User: What surface does this nanobody cover on its target, a bacterial GIY-YIG domain-containing protein?

Target: MSIKLPYYVYFLQSIKHGSFYIGVTNNIERRIKEHNRGQSKSTVTKRPWELKKIEKFSSIEEAYQRERWLKRQKSRIIIEKIIEDKNNIGE

Starting nanobody: QVQLVESGGGLVRTGGSLRLSCAASGSPLSGYWTKWYRQAPGLQREWIATIYSSDIPIYASSVEGRFTGSRENEETVYLYLNNLEPEDTAVYYCEVIDLEDVRYYWGQGTQVTVSS

Expert: It covers a helix, neighbouring strands and nearby loops. The target's helix presents Ile28 and Ile32 among the charged Glu29, Lys33 and Arg37, its strands offer Glu50, Leu51, Ile54 and Lys56, and a loop adds Lys86. Numbering is sequential along each chain, with no antibody scheme applied. All structures and changes in binding here are computed, not measured.

User: How does a nanobody mutant with Trp33Leu, Lys35Phe and Tyr105His compare with the start?

Expert: It underperforms in silico, so the start remains the incumbent, the best design so far. Originally, Trp33 in CDR1 lies against the target's Ile28, Glu29, Ile32 and Leu51, while Lys35 forms a salt bridge with target Glu50 and a hydrogen bond to the Leu51 backbone. Phenylalanine can make neither bond. The mutant cannot be placed reliably, so its new contacts are unknown.

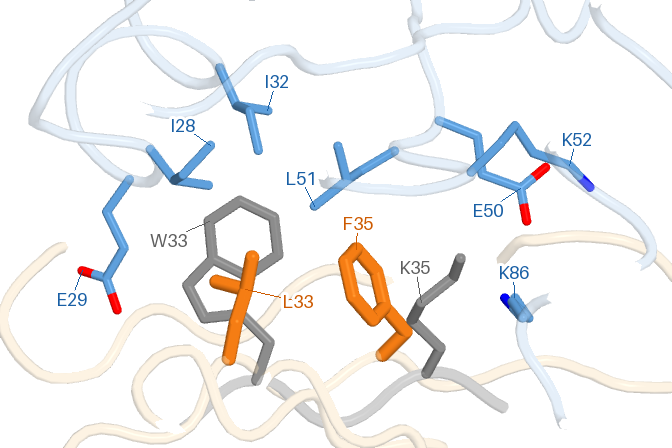
Trp33Leu and Lys35Phe near target Ile28, Ile32 and Glu50, with old side chains gray, new ones orange and target residues blue. These views use one predicted model apiece and draw its polar contacts as dashes; the text counts only contacts that most of the models share.

User: And Trp33Arg, Lys35Tyr and Tyr105His?

Expert: This mutant underperforms by a wide margin in silico, again without a dependable binding mode. Arginine would bring charge to a largely hydrophobic patch, and tyrosine cannot replace the salt bridge to target Glu50. Tyr105 has no stable contact to lose, so the CDR1 mutations are the likelier causes.

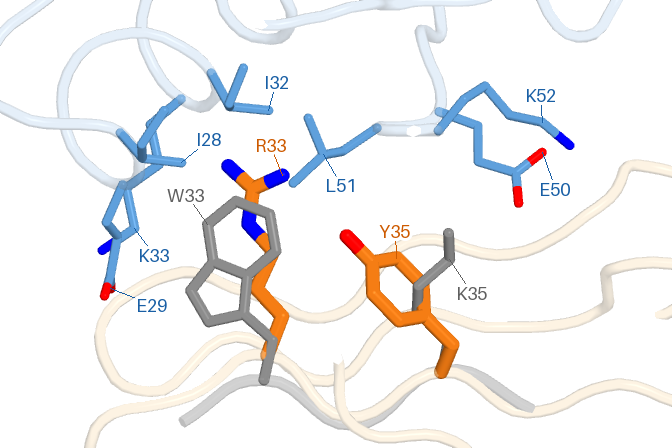
Trp33Arg and Lys35Tyr laid onto the earlier design's pose, near target Ile28, Ile32 and Glu50.

User: What about Lys35Ser, Ser53Phe and Ser54Val?

Expert: They are predicted to be very harmful, and the docking is uncertain. Besides Lys35, they remove the CDR2 hydroxyls that bond to target Glu29 and, from Ser54, to Lys33. These mutants all lose Lys35, which suggests that it matters, although none isolates it.

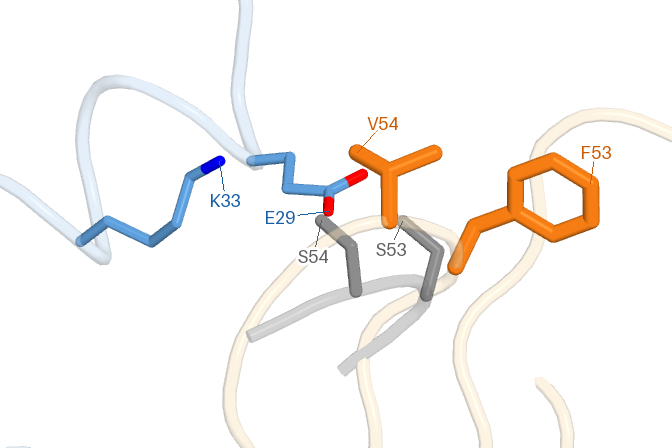
Ser53Phe and Ser54Val beside target Glu29 and Lys33.

User: Suppose the mutations are Trp33Phe, Tyr52Leu and Tyr59Phe.

Expert: That mutant outperforms the start in silico and becomes the incumbent. Phe33 loses tryptophan's hydrogen bond to target Glu29 but covers the same patch. Leu52 meets target Glu29 as well as Lys33, and Phe59 grazes Pro48. Elsewhere, nanobody Ile58 gains target Asn36 and Tyr104 gains Asn87, while Asp55 lets go of Arg37 and Leu99 of Ile28. Smaller side chains may seat the nanobody better, but the credit is shared.

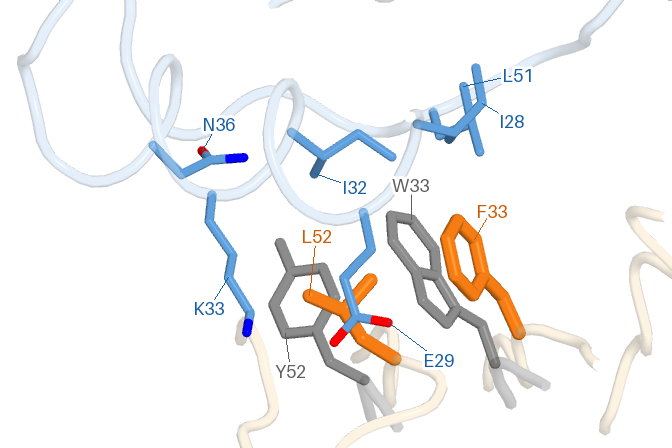
Trp33Phe and Tyr52Leu beside target Ile28, Glu29, Ile32 and Lys33.

User: What do Ile58Leu and Phe59Tyr do?

Expert: They are predicted to be harmless but no help, so the incumbent stays. In CDR2, Ile58 rests on target Asn36, whereas leucine only brushes Ile32 and Asn36. Either ring at 59 just skims target Pro48, so the hydroxyl probably matters little.

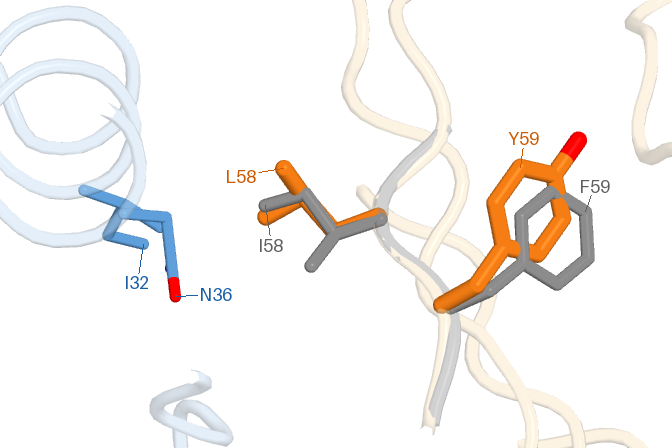
Ile58Leu and Phe59Tyr, with target Ile32 and Asn36.

User: How about Ile56Asp with Glu100Ser?

Expert: The pair is predicted to be helpful, and both are carried forward. Ile56 in CDR2 hardly reaches target Arg37, but aspartate forms a salt bridge with it and lies against Lys33. In CDR3, Ser100 preserves the backbone hydrogen bond to target Lys56. An acid facing the helix's basic residues is the likelier explanation, though it is not tested alone.

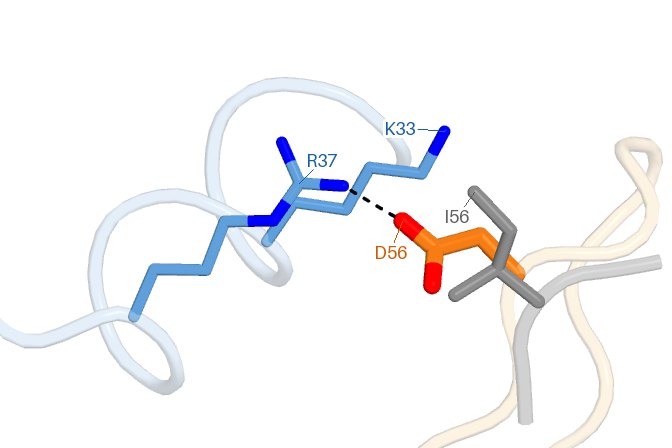
Ile56Asp beside target Lys33 and Arg37.

User: And Ile58Met with Ser100Asn?

Expert: This mutant underperforms the incumbent in silico. Methionine reaches target Ile32 in addition to Asn36, and Asn100 retains the backbone bond to Lys56. The contacts do not explain the decline.

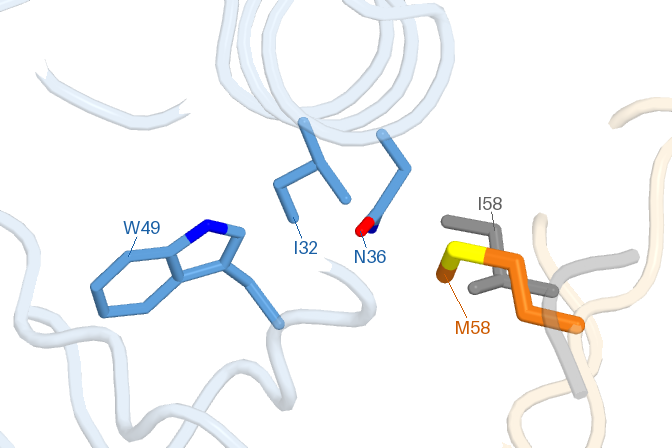
Ile58Met near target Ile32, Asn36 and Trp49.

User: What does Ile58Val do alone?

Expert: It is predicted to be neutral and is not adopted here. Valine sits on target Asn36 just as isoleucine does, so the extra carbon seems dispensable.

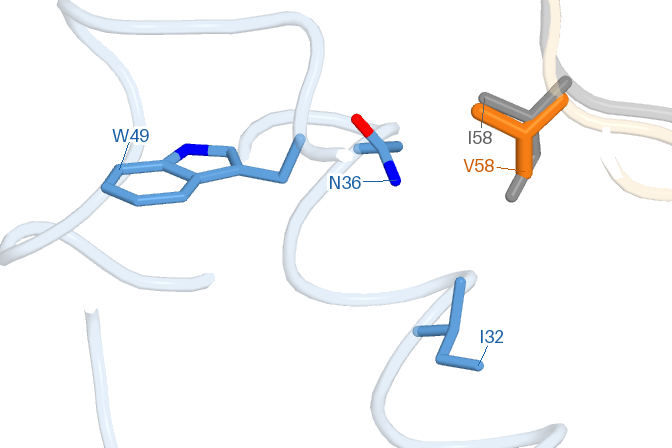
Ile58Val near target Ile32, Asn36 and Trp49.

User: And Ser53Ile alone?

Expert: It outperforms the incumbent in silico and is kept. Serine's side chain hydrogen-bonds to target Glu29, whereas isoleucine bonds to it through the backbone. The hydroxyl is thus unnecessary here. A branched side chain may favor a suitable CDR2 shape, but no added packing accounts for the gain.

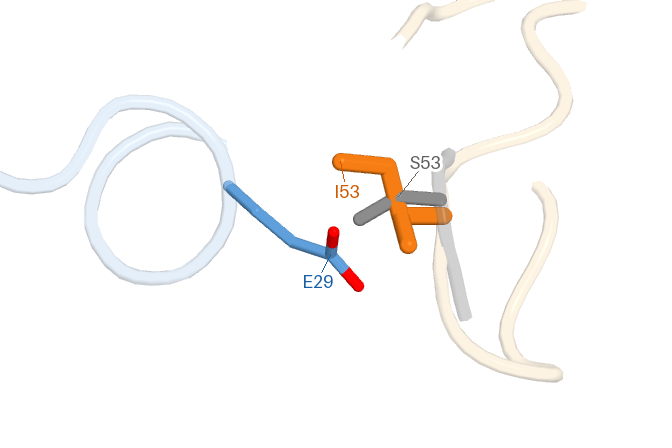
Ser53Ile beside target Glu29.

User: What happens with Ser100Thr, Arg103Leu and Tyr104Phe in CDR3?

Expert: The predictions make them severely harmful. Tyr104 lies against target Lys53, Lys86 and Asn87, and hydrogen-bonds to the Ile54 backbone and, through its own backbone, to Asn87. Phenylalanine retains only the Lys86 contact. Leu103 loses arginine's contact with target Asn87, while Thr100 keeps its backbone bond. The missing tyrosine hydroxyl plausibly loosens this end of the interface.

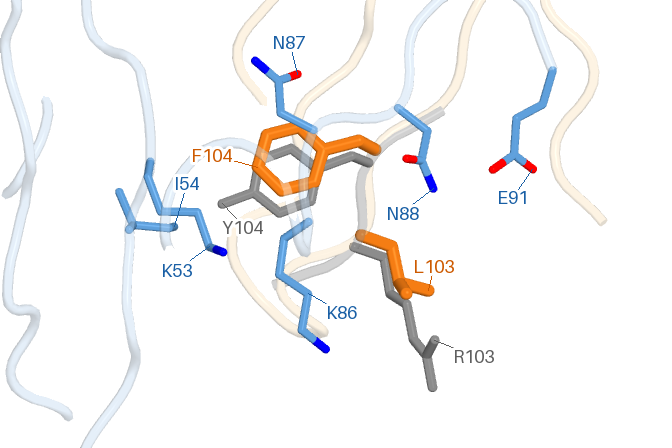
Tyr104Phe and Arg103Leu near target Lys53, Ile54, Lys86 and Asn87.

User: How does Ile58Val fare alongside Leu99Pro?

Expert: The combination underperforms in silico. Val58 still meets target Asn36, and nanobody Leu52 picks up Ile32. In CDR3, Leu99 lightly touches target Tyr8, Ile54 and Lys56, whereas proline makes a backbone hydrogen bond to Tyr8. Since the valine is neutral alone, suspicion falls on the proline.

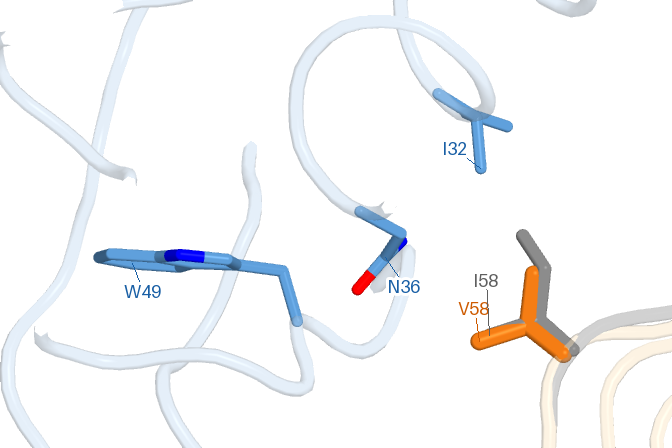
Ile58Val, with target Ile32, Asn36 and Trp49.

User: What of Ile53Arg, Asp56His and Ser100Val?

Expert: They are predicted to be harmful. Arg53 adds packing against target Glu29, Leu99 regains Ile28, and the backbone bonds at nanobody positions 53 and 100 survive. However, His56 only grazes target Arg37, giving up aspartate's salt bridge and its Lys33 contact. That loss may outweigh the additions.

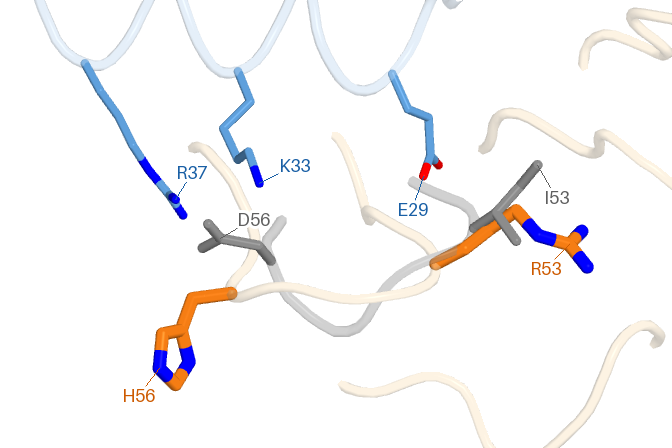
Ile53Arg and Asp56His near target Glu29, Lys33 and Arg37.

User: And Ser54Arg, Val102Leu and Arg103Lys?

Expert: In silico, that mutant underperforms. Arg54 keeps the backbone bond to target Glu29 but loses serine's side-chain bonds to Glu29 and Lys33, and nanobody Asp55 ends up near the like-charged Glu29. Leu102 adds target Glu55 to valine's contacts with Ile54 and Lys56, yet both Lys103 and Tyr104 disengage from Asn87. Either region could be responsible.

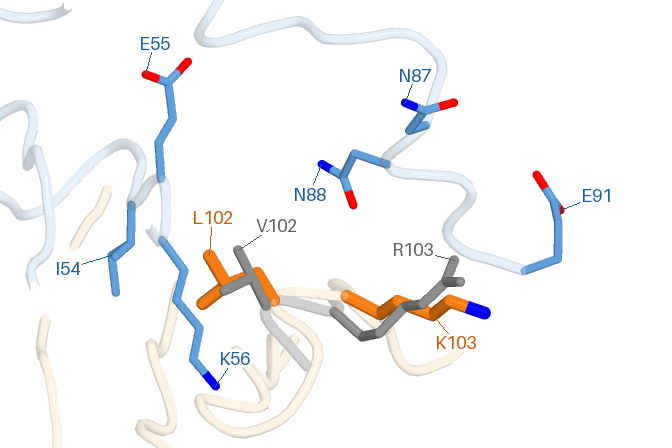
Val102Leu and Arg103Lys near target Ile54, Glu55, Lys56 and Asn87.

User: What does Leu99Pro do by itself?

Expert: Alone, it is predicted to be harmful. Proline again trades leucine's light contacts for a backbone bond to target Tyr8. Nanobody Lys35 no longer sits near the like-charged target Lys86, but Tyr104 loses its backbone bond to Asn87. The leucine may help position CDR3 more than its direct contacts suggest.

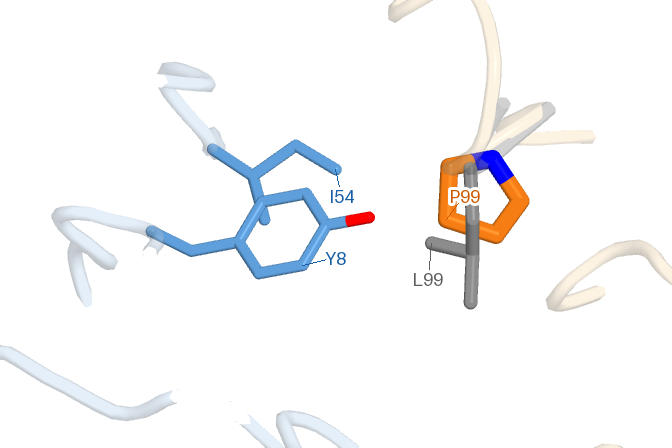
Leu99Pro beside target Tyr8 and Ile54.

User: How about Ile97Arg?

Expert: It underperforms drastically in silico. Ile97 in CDR3 packs against target Ile54, and with arginine no trustworthy complex emerges. A long, charged side chain is probably hard to bury against this hydrophobic part of the strands.

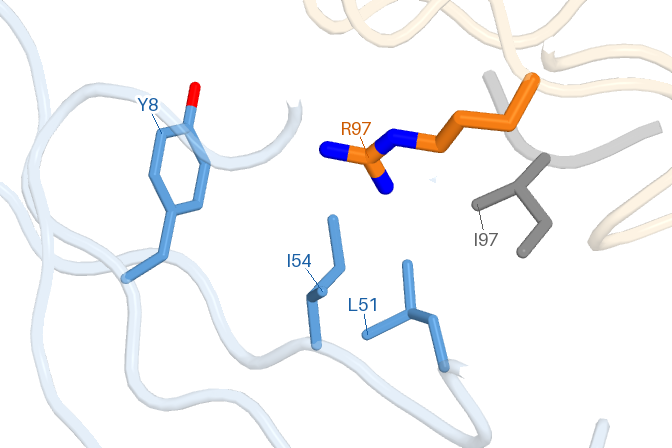
Ile97Arg near target Tyr8, Leu51 and Ile54.

User: And Ile53Lys with Leu99Ala?

Expert: The predicted harm is large. Lys53 maintains the backbone bond to target Glu29. Ala99, like proline, bonds to target Tyr8 through its backbone, and Tyr104 comes away from Asn87. This fits a role for leucine's bulk in positioning CDR3, though losing Ile53 may also contribute.

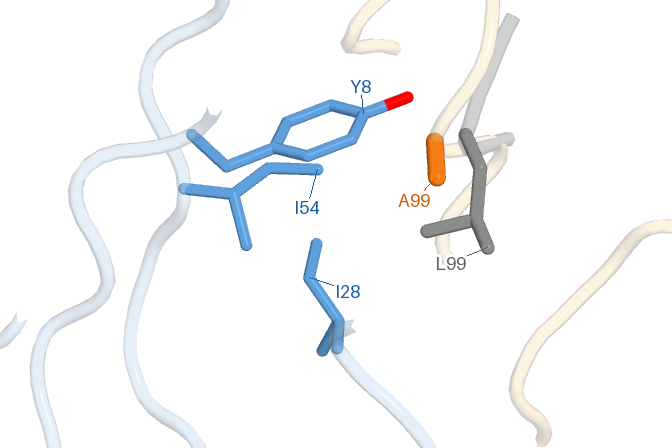
Leu99Ala near target Tyr8, Ile28 and Ile54.

User: What comes of Asp55Gly, Pro57Thr and Ile58Val in CDR2?

Expert: Together they are predicted to be helpful, making this mutant the incumbent. Nanobody positions 55 and 57 have no lasting target contact before or after, and Val58 stays on Asn36. Leu52 gains target Ile32, although Asp56 nears the like-charged Glu29 and framework Tyr37 loses its hydrogen bond to Glu50. Given valine's earlier neutrality, glycine and threonine may be letting the loop settle better, but the contacts leave this unresolved.

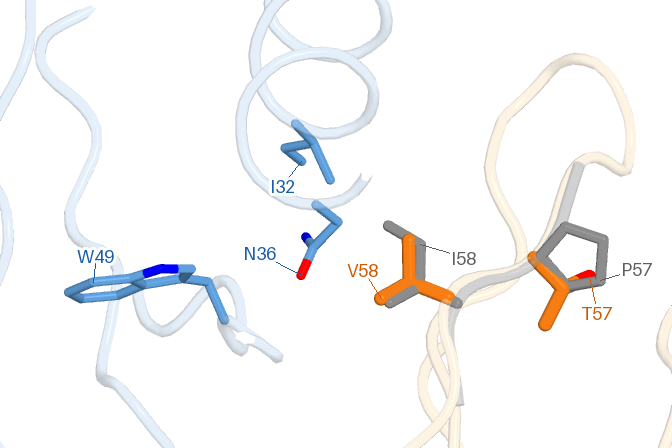
Ile58Val and Pro57Thr near target Ile32, Asn36 and Trp49.

User: What about Phe33Tyr, Leu52Phe and Ile53Ser?

Expert: This mutant underperforms heavily in silico. Tyr33 keeps target Glu29 and Leu51 but loses Ile28 and Ile32, while Phe52 touches the same residues as leucine. Ser53 adds a side-chain bond to target Glu29, but Ser54 swaps its Glu29 bonds for one to Lys33. New Leu99 contacts with target Ile28 and Glu29 do not compensate. The added hydroxyl and bulk may disturb the fit on the helix, and the mutant also undoes the helpful Ser53Ile.

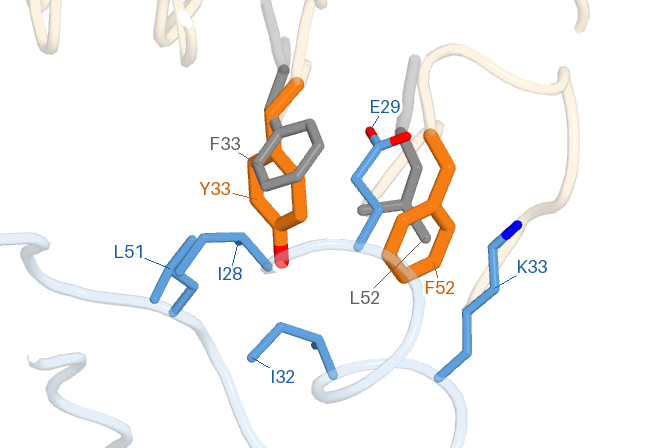
Phe33Tyr and Leu52Phe near target Ile28, Glu29, Ile32 and Leu51.

User: Which design is best overall?

Expert: The incumbent, which far outperforms the start in silico and has a confidently predicted interface. It carries Trp33Phe, Tyr52Leu, Ser53Ile, Asp55Gly, Ile56Asp, Pro57Thr, Ile58Val, Tyr59Phe and Glu100Ser.

Its sequence is: QVQLVESGGGLVRTGGSLRLSCAASGSPLSGYFTKWYRQAPGLQREWIATILISGDTVFASSVEGRFTGSRENEETVYLYLNNLEPEDTAVYYCEVIDLSDVRYYWGQGTQVTVSS

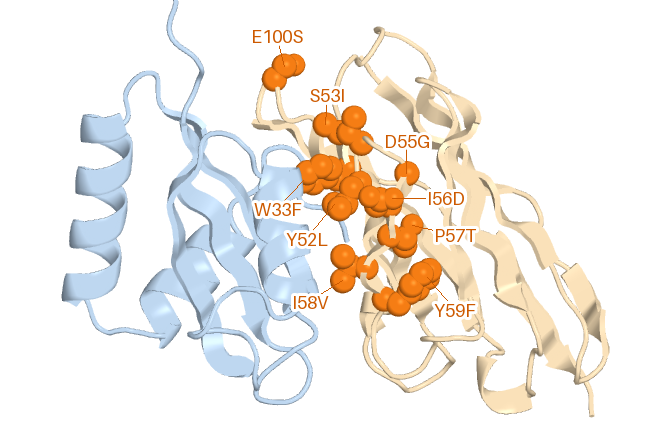
The final complex, with the target pale blue, the nanobody pale orange and side chains that differ from the start as orange spheres.

User: What does this target want from a binder?

Expert: On the helix, the predictions favor nonpolar side chains of moderate size, with Phe33 covering target Ile28, Ile32 and Leu51, and Leu52 beside it. Ile53 and Ser54 hydrogen-bond to target Glu29, the acidic Asp56 pairs with Lys33 and Arg37, and a small aliphatic residue at 58 suffices for Asn36.

Along the strands and loops, they favor keeping Lys35 paired with target Glu50, Trp47 against Ile15 and Glu50, and Glu95 paired with Lys86. Hydrophobic Ile97 and Val102 cover target Ile54, and Tyr104 links that strand to Lys86 and Asn87. Position 100 bonds to target Lys56 through its backbone, with serine the retained side chain.

The clearest things to avoid are arginine at nanobody position 97 and proline at 99, each predicted to be harmful alone. Combined mutations also argue, less directly, against replacing Lys35, Ser54, Asp56 or Tyr104, or putting arginine or tyrosine at 33. The predictions favor preserving this set of interactions over simply adding contacts, since several mutants touch more of the target in one place and still underperform.